Side-chain swaps in a minibinder against a Mesorhizobium DUF5615 protein

The target was a DUF5615 domain-containing protein, or possibly one domain of it, from an unclassified Mesorhizobium.

Target sequence: MLKLMLDENISPALNKPLWEMQVDTTSTRDRNMLKAGDHEVWKVAQDEDRSVVTINYGDFERLARLTPRHAGLVIIPSGRGRDGQLKLIQSVVESVRAENAVLPSFRGRVFKISEDGTISVEQTPDPQAARVALRVVS

Its site took in a helix bearing H39, W42, K43 and Q46, a helix and loop running from R62 to A71, the loop residues D49 and R107, and a C-terminal helix and strand spanning P127 to V137.

The starting binder was a 70-residue minibinder: QNPPEDKLYIKFSMKLIEGGDYRKIAEEAMKYMDVEDVLGILKWHAKFNPDIKKVLEELLKKYGYELVPQ

A model of the two together, with the target as the first chain:
Amino acid sequence: MLKLMLDENISPALNKPLWEMQVDTTSTRDRNMLKAGDHEVWKVAQDEDRSVVTINYGDFERLARLTPRHAGLVIIPSGRGRDGQLKLIQSVVESVRAENAVLPSFRGRVFKISEDGTISVEQTPDPQAARVALRVVS
Amino acid sequence: QNPPEDKLYIKFSMKLIEGGDYRKIAEEAMKYMDVEDVLGILKWHAKFNPDIKKVLEELLKKYGYELVPQ
Repeated sequence: MLKLMLDENISPALNKPLWEMQVDTTSTRDRNMLKAGDHEVWKVAQDEDRSVVTINYGDFERLARLTPRHAGLVIIPSGRGRDGQLKLIQSVVESVRAENAVLPSFRGRVFKISEDGTISVEQTPDPQAARVALRVVS
Repeated sequence: QNPPEDKLYIKFSMKLIEGGDYRKIAEEAMKYMDVEDVLGILKWHAKFNPDIKKVLEELLKKYGYELVPQ
């Protein structure tokens, strides 16, 4: 089951429609974390295997780059109302489910949605891929 | 689901982000993660943190590794 943590800039009214799509959704408001820093939000999200949904705040992008195998990050454009935010988040959920209907996952990836709704995906490097870059000195 | 290995990688990365004695943090992680995985995570952090880069260079030398050019 896909799991989300909605950051403070995402309407908490999205929880119900996302749950109706079988997406386990909570928010910083639900967790009494509105004054928490991005690092604390990110840590809770990782502990619970939740992808963070946010409006393009630089700290979450940095945290994702530094956390191999993270639970996922979804960045949507600012300036959208509740229904606009829902439409964009639904499009990412549908895209991920189309990739793998049995085990859909945000893991290790940053999903950026542009103003026109295009989804671009960046994969955070995996530590085992970095092993190929290491050689025992003989 | 989050395999146990992924949780250890995330935990180590979060400790590096929080900061502190990076050498000590890395060597503690080596007690329950493969040295090569610890070095791989350090390599990624070293791109953004010169103090971690120094620790990476020390540990590569200590454990007999070098970075292969890509």

All structures and binding effects described here were computed, and however plausible, they remain unmeasured predictions. Each mutant was made from, and compared with, the best binder up to that point, called the working design.

Mutant 1. D34P left predicted binding about level with the working design. In a binder loop, D34 had formed a salt bridge with target R131, which proline only grazed. Binder E36 and D37 also paired with that arginine in the starting design, so the bridge was probably dispensable. The swap was not kept.

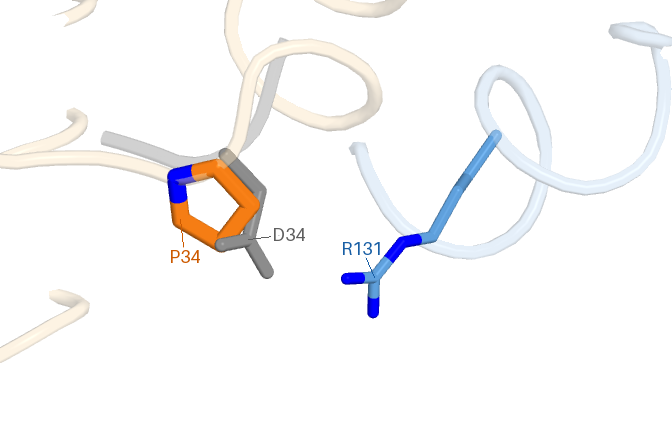
D34P beside target R131, with the old side chain in gray, the new one in orange and target residues in blue. Throughout, dashed lines are the polar contacts of just the one model drawn; the discussion ignores those that don't recur across predictions.

Mutant 2. For the M14L and H45K variant, predicted affinity declined sharply. M14, in binder helix 1, had rested on target H39, W42 and K43, while H45, in helix 3, had packed on target L66 and hydrogen-bonded to its backbone. The mutant could not be placed reliably on the target, so its contacts offered no explanation and neither swap could be singled out. Both were discarded.

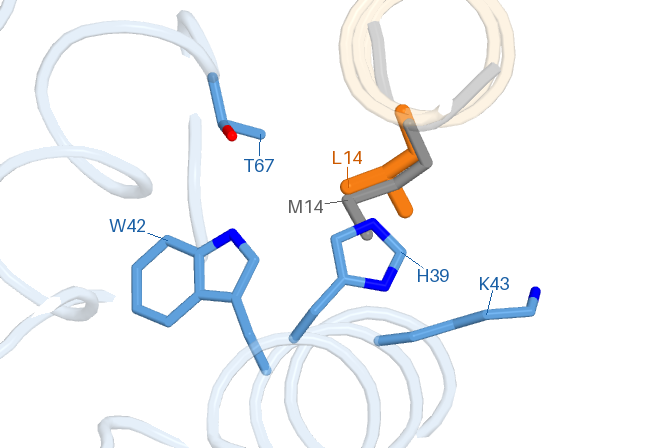
M14L with target H39, W42, K43 and T67.

Mutant 3. With L39I and E66S, the complex was expected to form about as readily as before. Position 39, in binder helix 3, lay at the fringe of the interface with either side chain. On the binder's strand, S66 lost the glutamate's salt bridge to target R135 and its packing on V137, but retained the backbone hydrogen bond to R135. This suggested that the strand pairing mattered more than that side chain. Neither swap was retained.

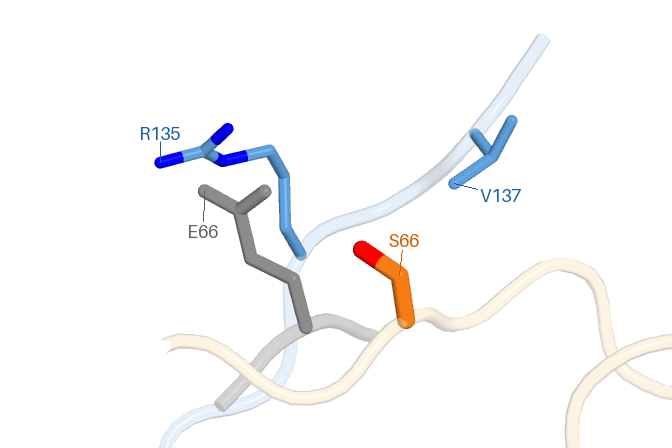
E66S with target R135 and V137.

Mutant 4. Y32A brought no appreciable predicted change. Neither tyrosine nor alanine at this position in binder helix 2 made a lasting contact with the target, so losing the ring presumably cost the interface little. The working design stayed as it was.

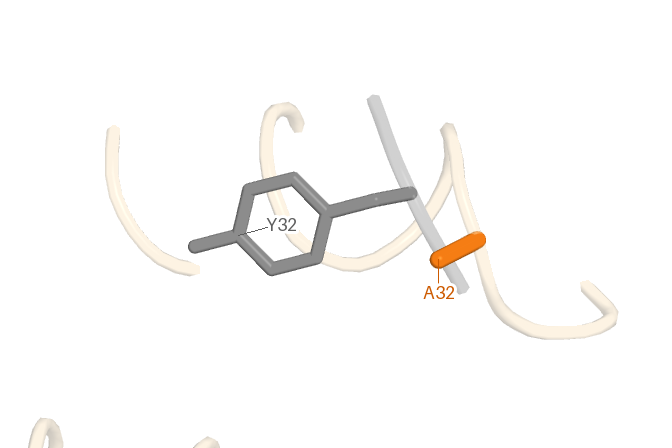
Y32A, with no target residue near enough to be drawn.

Mutant 5. For the N2Q and I10R variant, predicted affinity improved. In binder helix 1, I10 had packed on target Q46, T67, R69 and H70. R10 still lay against T67 and H70, reached A71, hydrogen-bonded to the backbones of Q46 and R69, and formed a salt bridge with D49. Arginine can pack along its stem while donating hydrogen bonds at its tip, which appeared to suit this site. In the binder's N-terminal loop, Q2 still touched target D49 but lost the asparagine's hydrogen bond to it and its packing on R107. Although the swaps were not separated, the contacts pointed to R10. Both entered the working design.

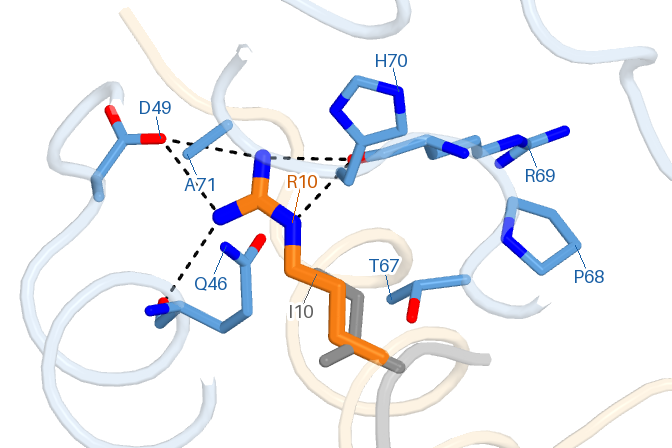
I10R with target Q46, D49 and the loop from T67 to A71.

Mutant 6. With D6Q and L60M, the complex was expected to form far less readily. D6, in binder helix 1, had made salt bridges with target R69 and R107, which neutral glutamine only brushed. Binder R10 now lay close to the like-charged R107. In helix 4, M60 packed on target L134, which leucine had scarcely reached. Removing an acid from among these arginines was the likelier cause, though L60M could have contributed. Both swaps were dropped.

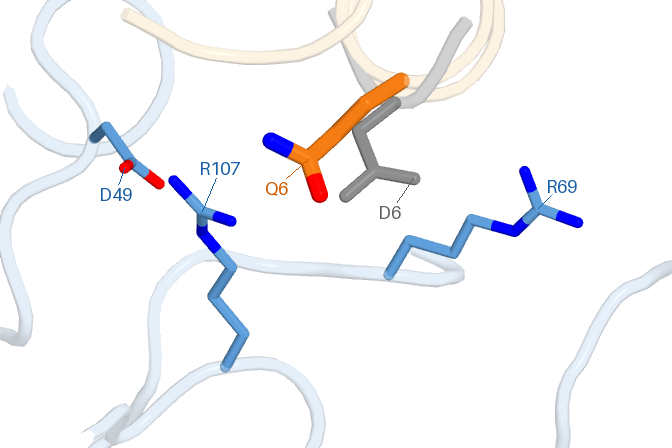
D6Q with target D49, R69 and R107.

Mutant 7. W44E gave a predicted improvement on the working design. In binder helix 3, W44 had hydrogen-bonded to the backbone of target R65 and packed on P125, whereas glutamate only skimmed L66. Elsewhere, binder D6, D37 and I41 gained packing on target R107, P127 and P68, respectively, while contacts with H39 and a salt bridge to K43 were lost. The contacts did not clearly explain the gain, although removing the bulky ring may have let helix 3 settle differently. E44 was carried forward.

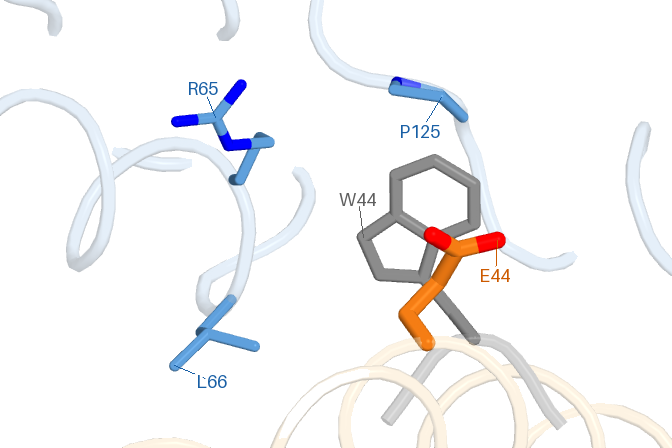
W44E with target R65, L66 and P125.

Mutant 8. For the M14H and I17F variant, predicted affinity fell steeply. Both swaps lay in binder helix 1. H14 stayed against target K43 but lost the methionine's packing on W42, and F17 met the same target leucines as isoleucine had, L63 and L66. Binder R10 also lost its packing on target Q46. Rigid rings may have fitted this surface less well than aliphatic chains, but their separate effects were unresolved. Neither was kept.

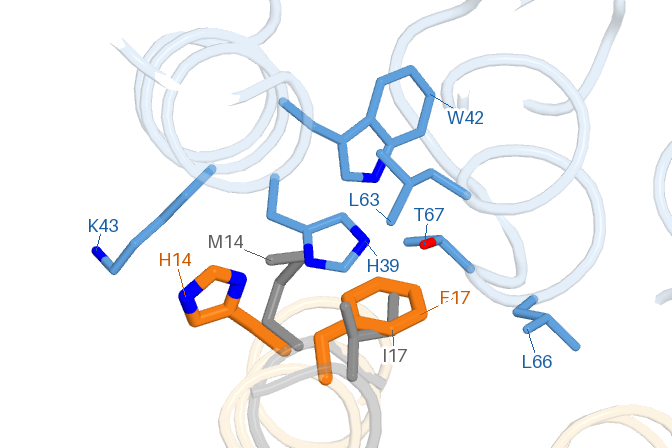
M14H and I17F with target W42, K43, L63 and L66.

Mutant 9. With Y9A and L67Y, the complex was expected to form about as readily. In binder helix 1, alanine gave up the tyrosine's packing on target R69 and P127, retaining only a slight touch on R69. On the binder's strand, Y67 packed on target V132 and L134, where leucine had made little contact. Either the gain offset the loss or neither mattered much. The working design was unchanged.

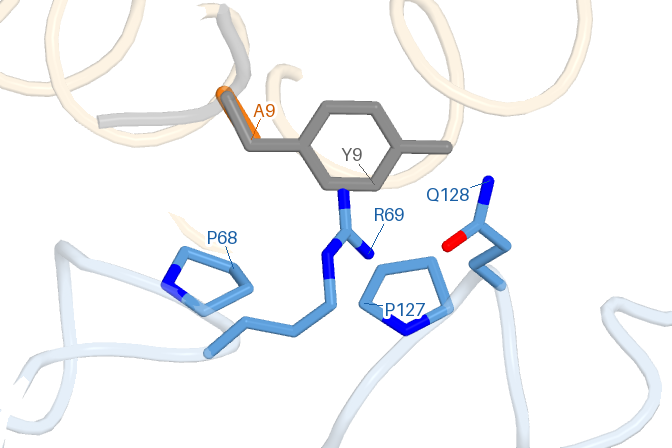
Y9A with target P68, R69, P127 and Q128.

Mutant 10. Y9E with L39F was a large predicted regression. Binder E9 formed a salt bridge with target R69 but lost the tyrosine's contact with P127, and binder D6 lost its own bridge to R69. In helix 3, F39 packed on target L134 as leucine had. Since alanine had been tolerated at position 9 alongside L67Y, the missing ring seemed an insufficient explanation. E9 may have competed with D6, or F39 may have crowded its surroundings. Both were discarded.

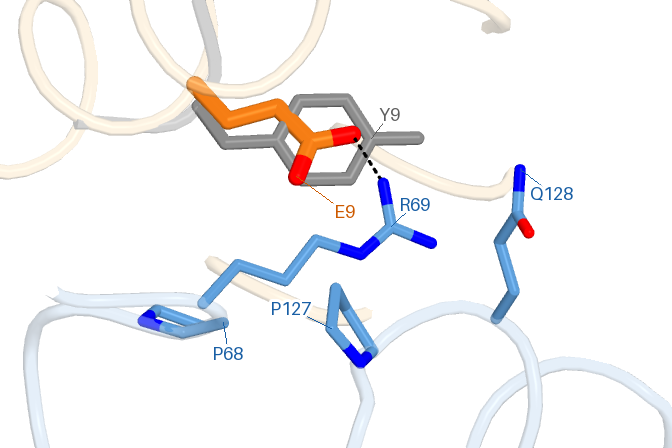
Y9E with target P68, R69, P127 and Q128.

Mutant 11. For the Q2N and V68I variant, predicted affinity held steady. Binder position 2 made only slight contact with target D49 in either form, and the harmless return to asparagine supported R10 as the source of the gain in mutant 5. Just beyond the binder's strand, I68 preserved the valine's backbone hydrogen bond to target A133 and its packing on A133, L134 and R135. Neither swap was adopted.

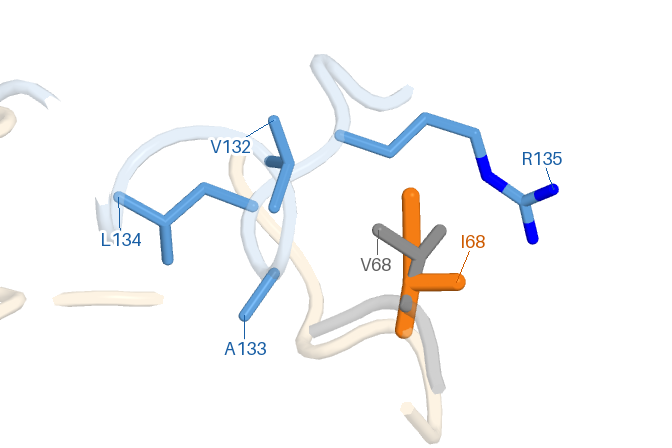
V68I with target V132, A133, L134 and R135.

Mutant 12. With H45L and L67K, the complex was expected to form less readily. In binder helix 3, L45 packed on target L66 and P68, but could not replace the histidine's hydrogen bond to the L66 backbone. Binder S13 lost its bond to that backbone too. On the strand, K67 lost the leucine's faint contact with target A133 and L134. The missing hydrogen bonds were a plausible cause, although the lysine could not be excluded. Both swaps were dropped.

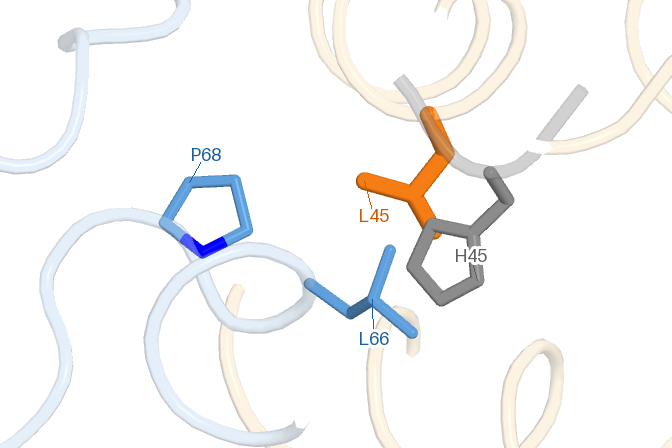
H45L with target L66 and P68.

Mutant 13. S13N with Y65G produced a large predicted setback. In binder helix 1, N13 still packed on target T67 but lacked the serine's hydrogen bond to the L66 backbone. On the strand, G65 lost the tyrosine's packing on target V136, and the backbone bond between binder G64 and target V137 disappeared, while binder E66 gained one to A133. Glycine favors strands poorly and may have loosened or shifted the pairing, though either swap could have been responsible. Neither was retained.

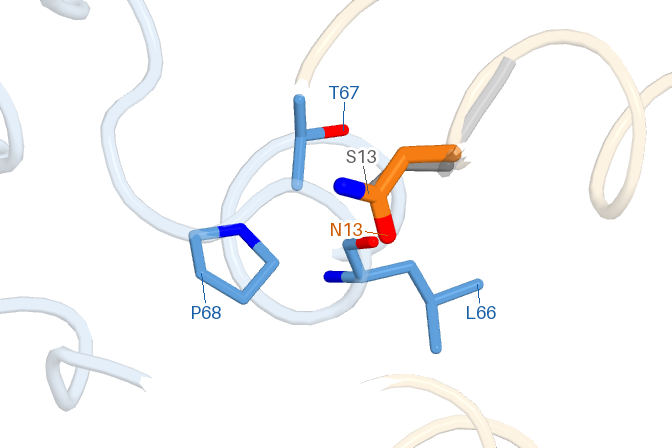
S13N with target L66, T67 and P68.

Mutant 14. For the D6K variant, predicted affinity declined. In binder helix 1, lysine exchanged the aspartate's salt bridges with target R69 and R107 for one with D49. Both K6 and binder R10 now sat near the positive charge of R107. Together with mutant 6, this suggested that the position needed an acid to offset the surrounding arginines. D6 was retained.

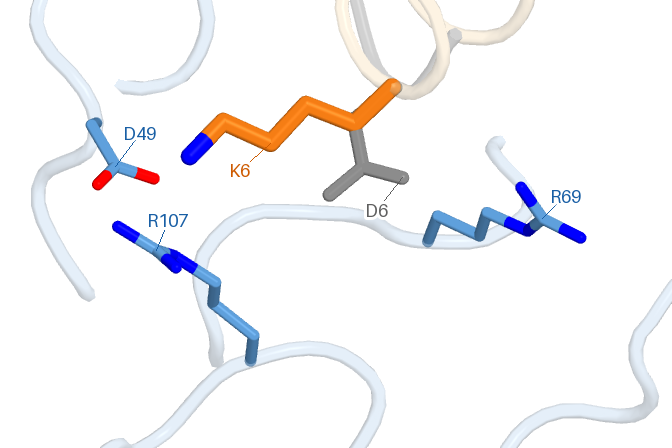
D6K with target D49, R69 and R107.

Mutant 15. With G40L and F48Y, both in binder helix 3, the complex was expected to form more readily. G40 had hardly reached target L134, whereas leucine packed on P127, A130, R131 and L134. Y48 lay on target R62 and L66, as phenylalanine had. Filling the space beside the target's C-terminal helix with a nonpolar side chain was the more evident explanation, although neither swap was tested alone. Both joined the working design.

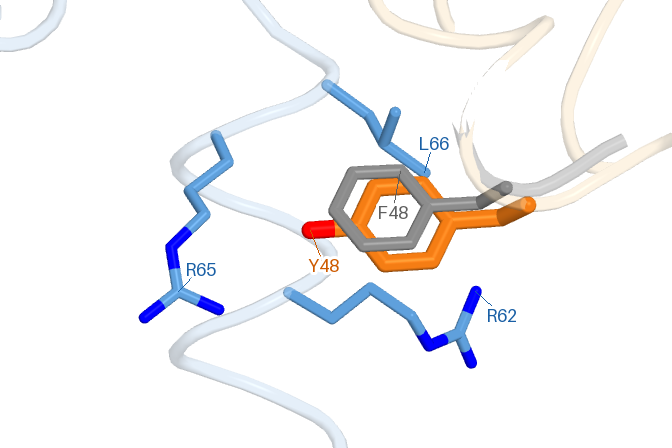
F48Y with target R62, R65 and L66.

Mutant 16. E5L was predicted to bind much like the working design. By this stage E5, in the binder's N-terminal loop, had no persistent target contact, and leucine merely brushed target R69 and Q128. There was apparently little to lose or gain there, and the swap was not kept.

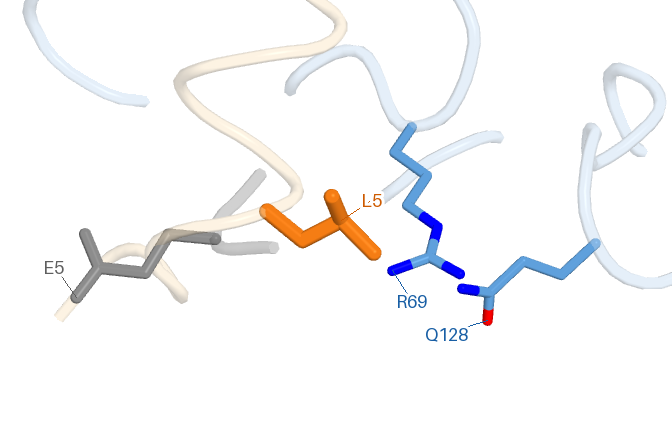
E5L with target R69 and Q128.

Mutant 17. For the E5L and D34P variant, predicted affinity stayed about the same. Binder L5 again grazed target R69 and Q128, and P34 gave up the aspartate's packing and salt bridge with target R131. The result matched those of the two loop swaps made singly, and neither was adopted.

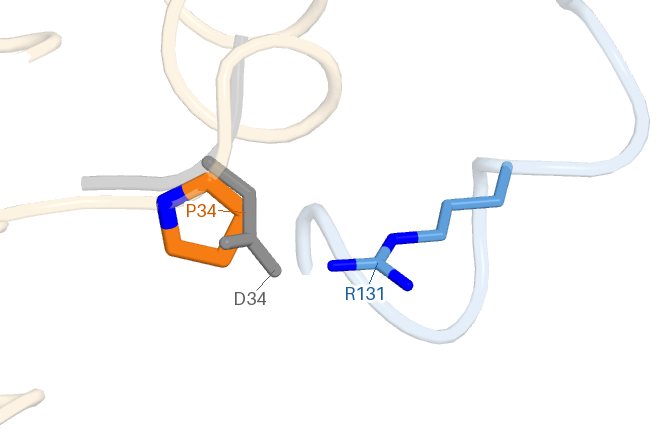
D34P with target R131.

Mutant 18. With Y32A, now in the later background, the complex was expected to form about as readily. This position in binder helix 2 again made no sustained target contact with either residue, consistent with mutant 4. Tyrosine was retained.

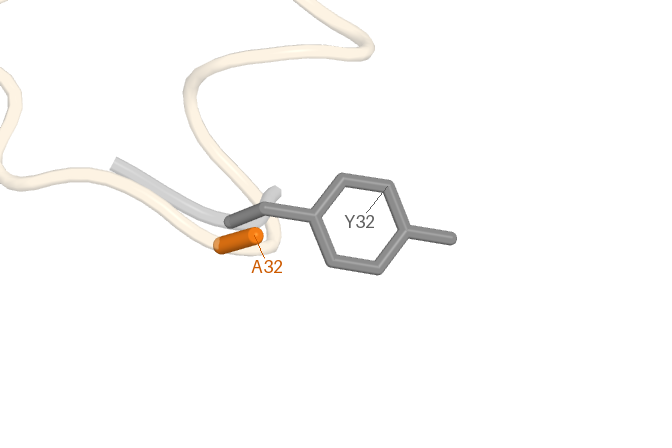
Y32A, with no target residue within drawing range.

The best design overall was mutant 15, which carried N2Q, I10R, G40L, W44E and F48Y. It was predicted to bind far better than the starting design, and its interface was modelled with confidence.

Final sequence: QQPPEDKLYRKFSMKLIEGGDYRKIAEEAMKYMDVEDVLLILKEHAKYNPDIKKVLEELLKKYGYELVPQ

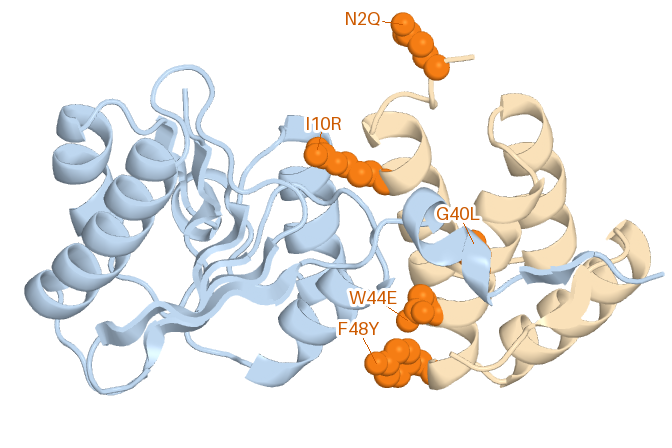
The final complex, with the target in pale blue, the binder in pale orange and side chains differing from the start as orange spheres.

On binder helix 1, the predictions favored an acid at position 6, facing target R69 and R107, and an arginine at 10, reaching target D49 and nearby backbone. They also favored keeping the small hydroxyl of S13 at the target L66 backbone, M14 on target W42 and K43, and I17 on target L63 and L66. On helix 3, they favored leucine at 40 against target P127, A130, R131 and L134, glutamate over tryptophan at 44, a hydrogen-bonding histidine at 45, and an aromatic ring at 48 on target R62 and L66. Backbone pairing of binder residues 64 to 68 with target A133 to V137, with Y65 on V136, completed the interface, while binder positions 2, 5, 32 and 34 and the side chain at 66 appeared permissive.

The predictions argued against lysine at binder position 6. They also cautioned against glutamine at 6, glutamate at 9, asparagine at 13, rings at 14, 17 or 39, replacement of M14 or H45, and glycine at 65, although each of these was seen only alongside another swap.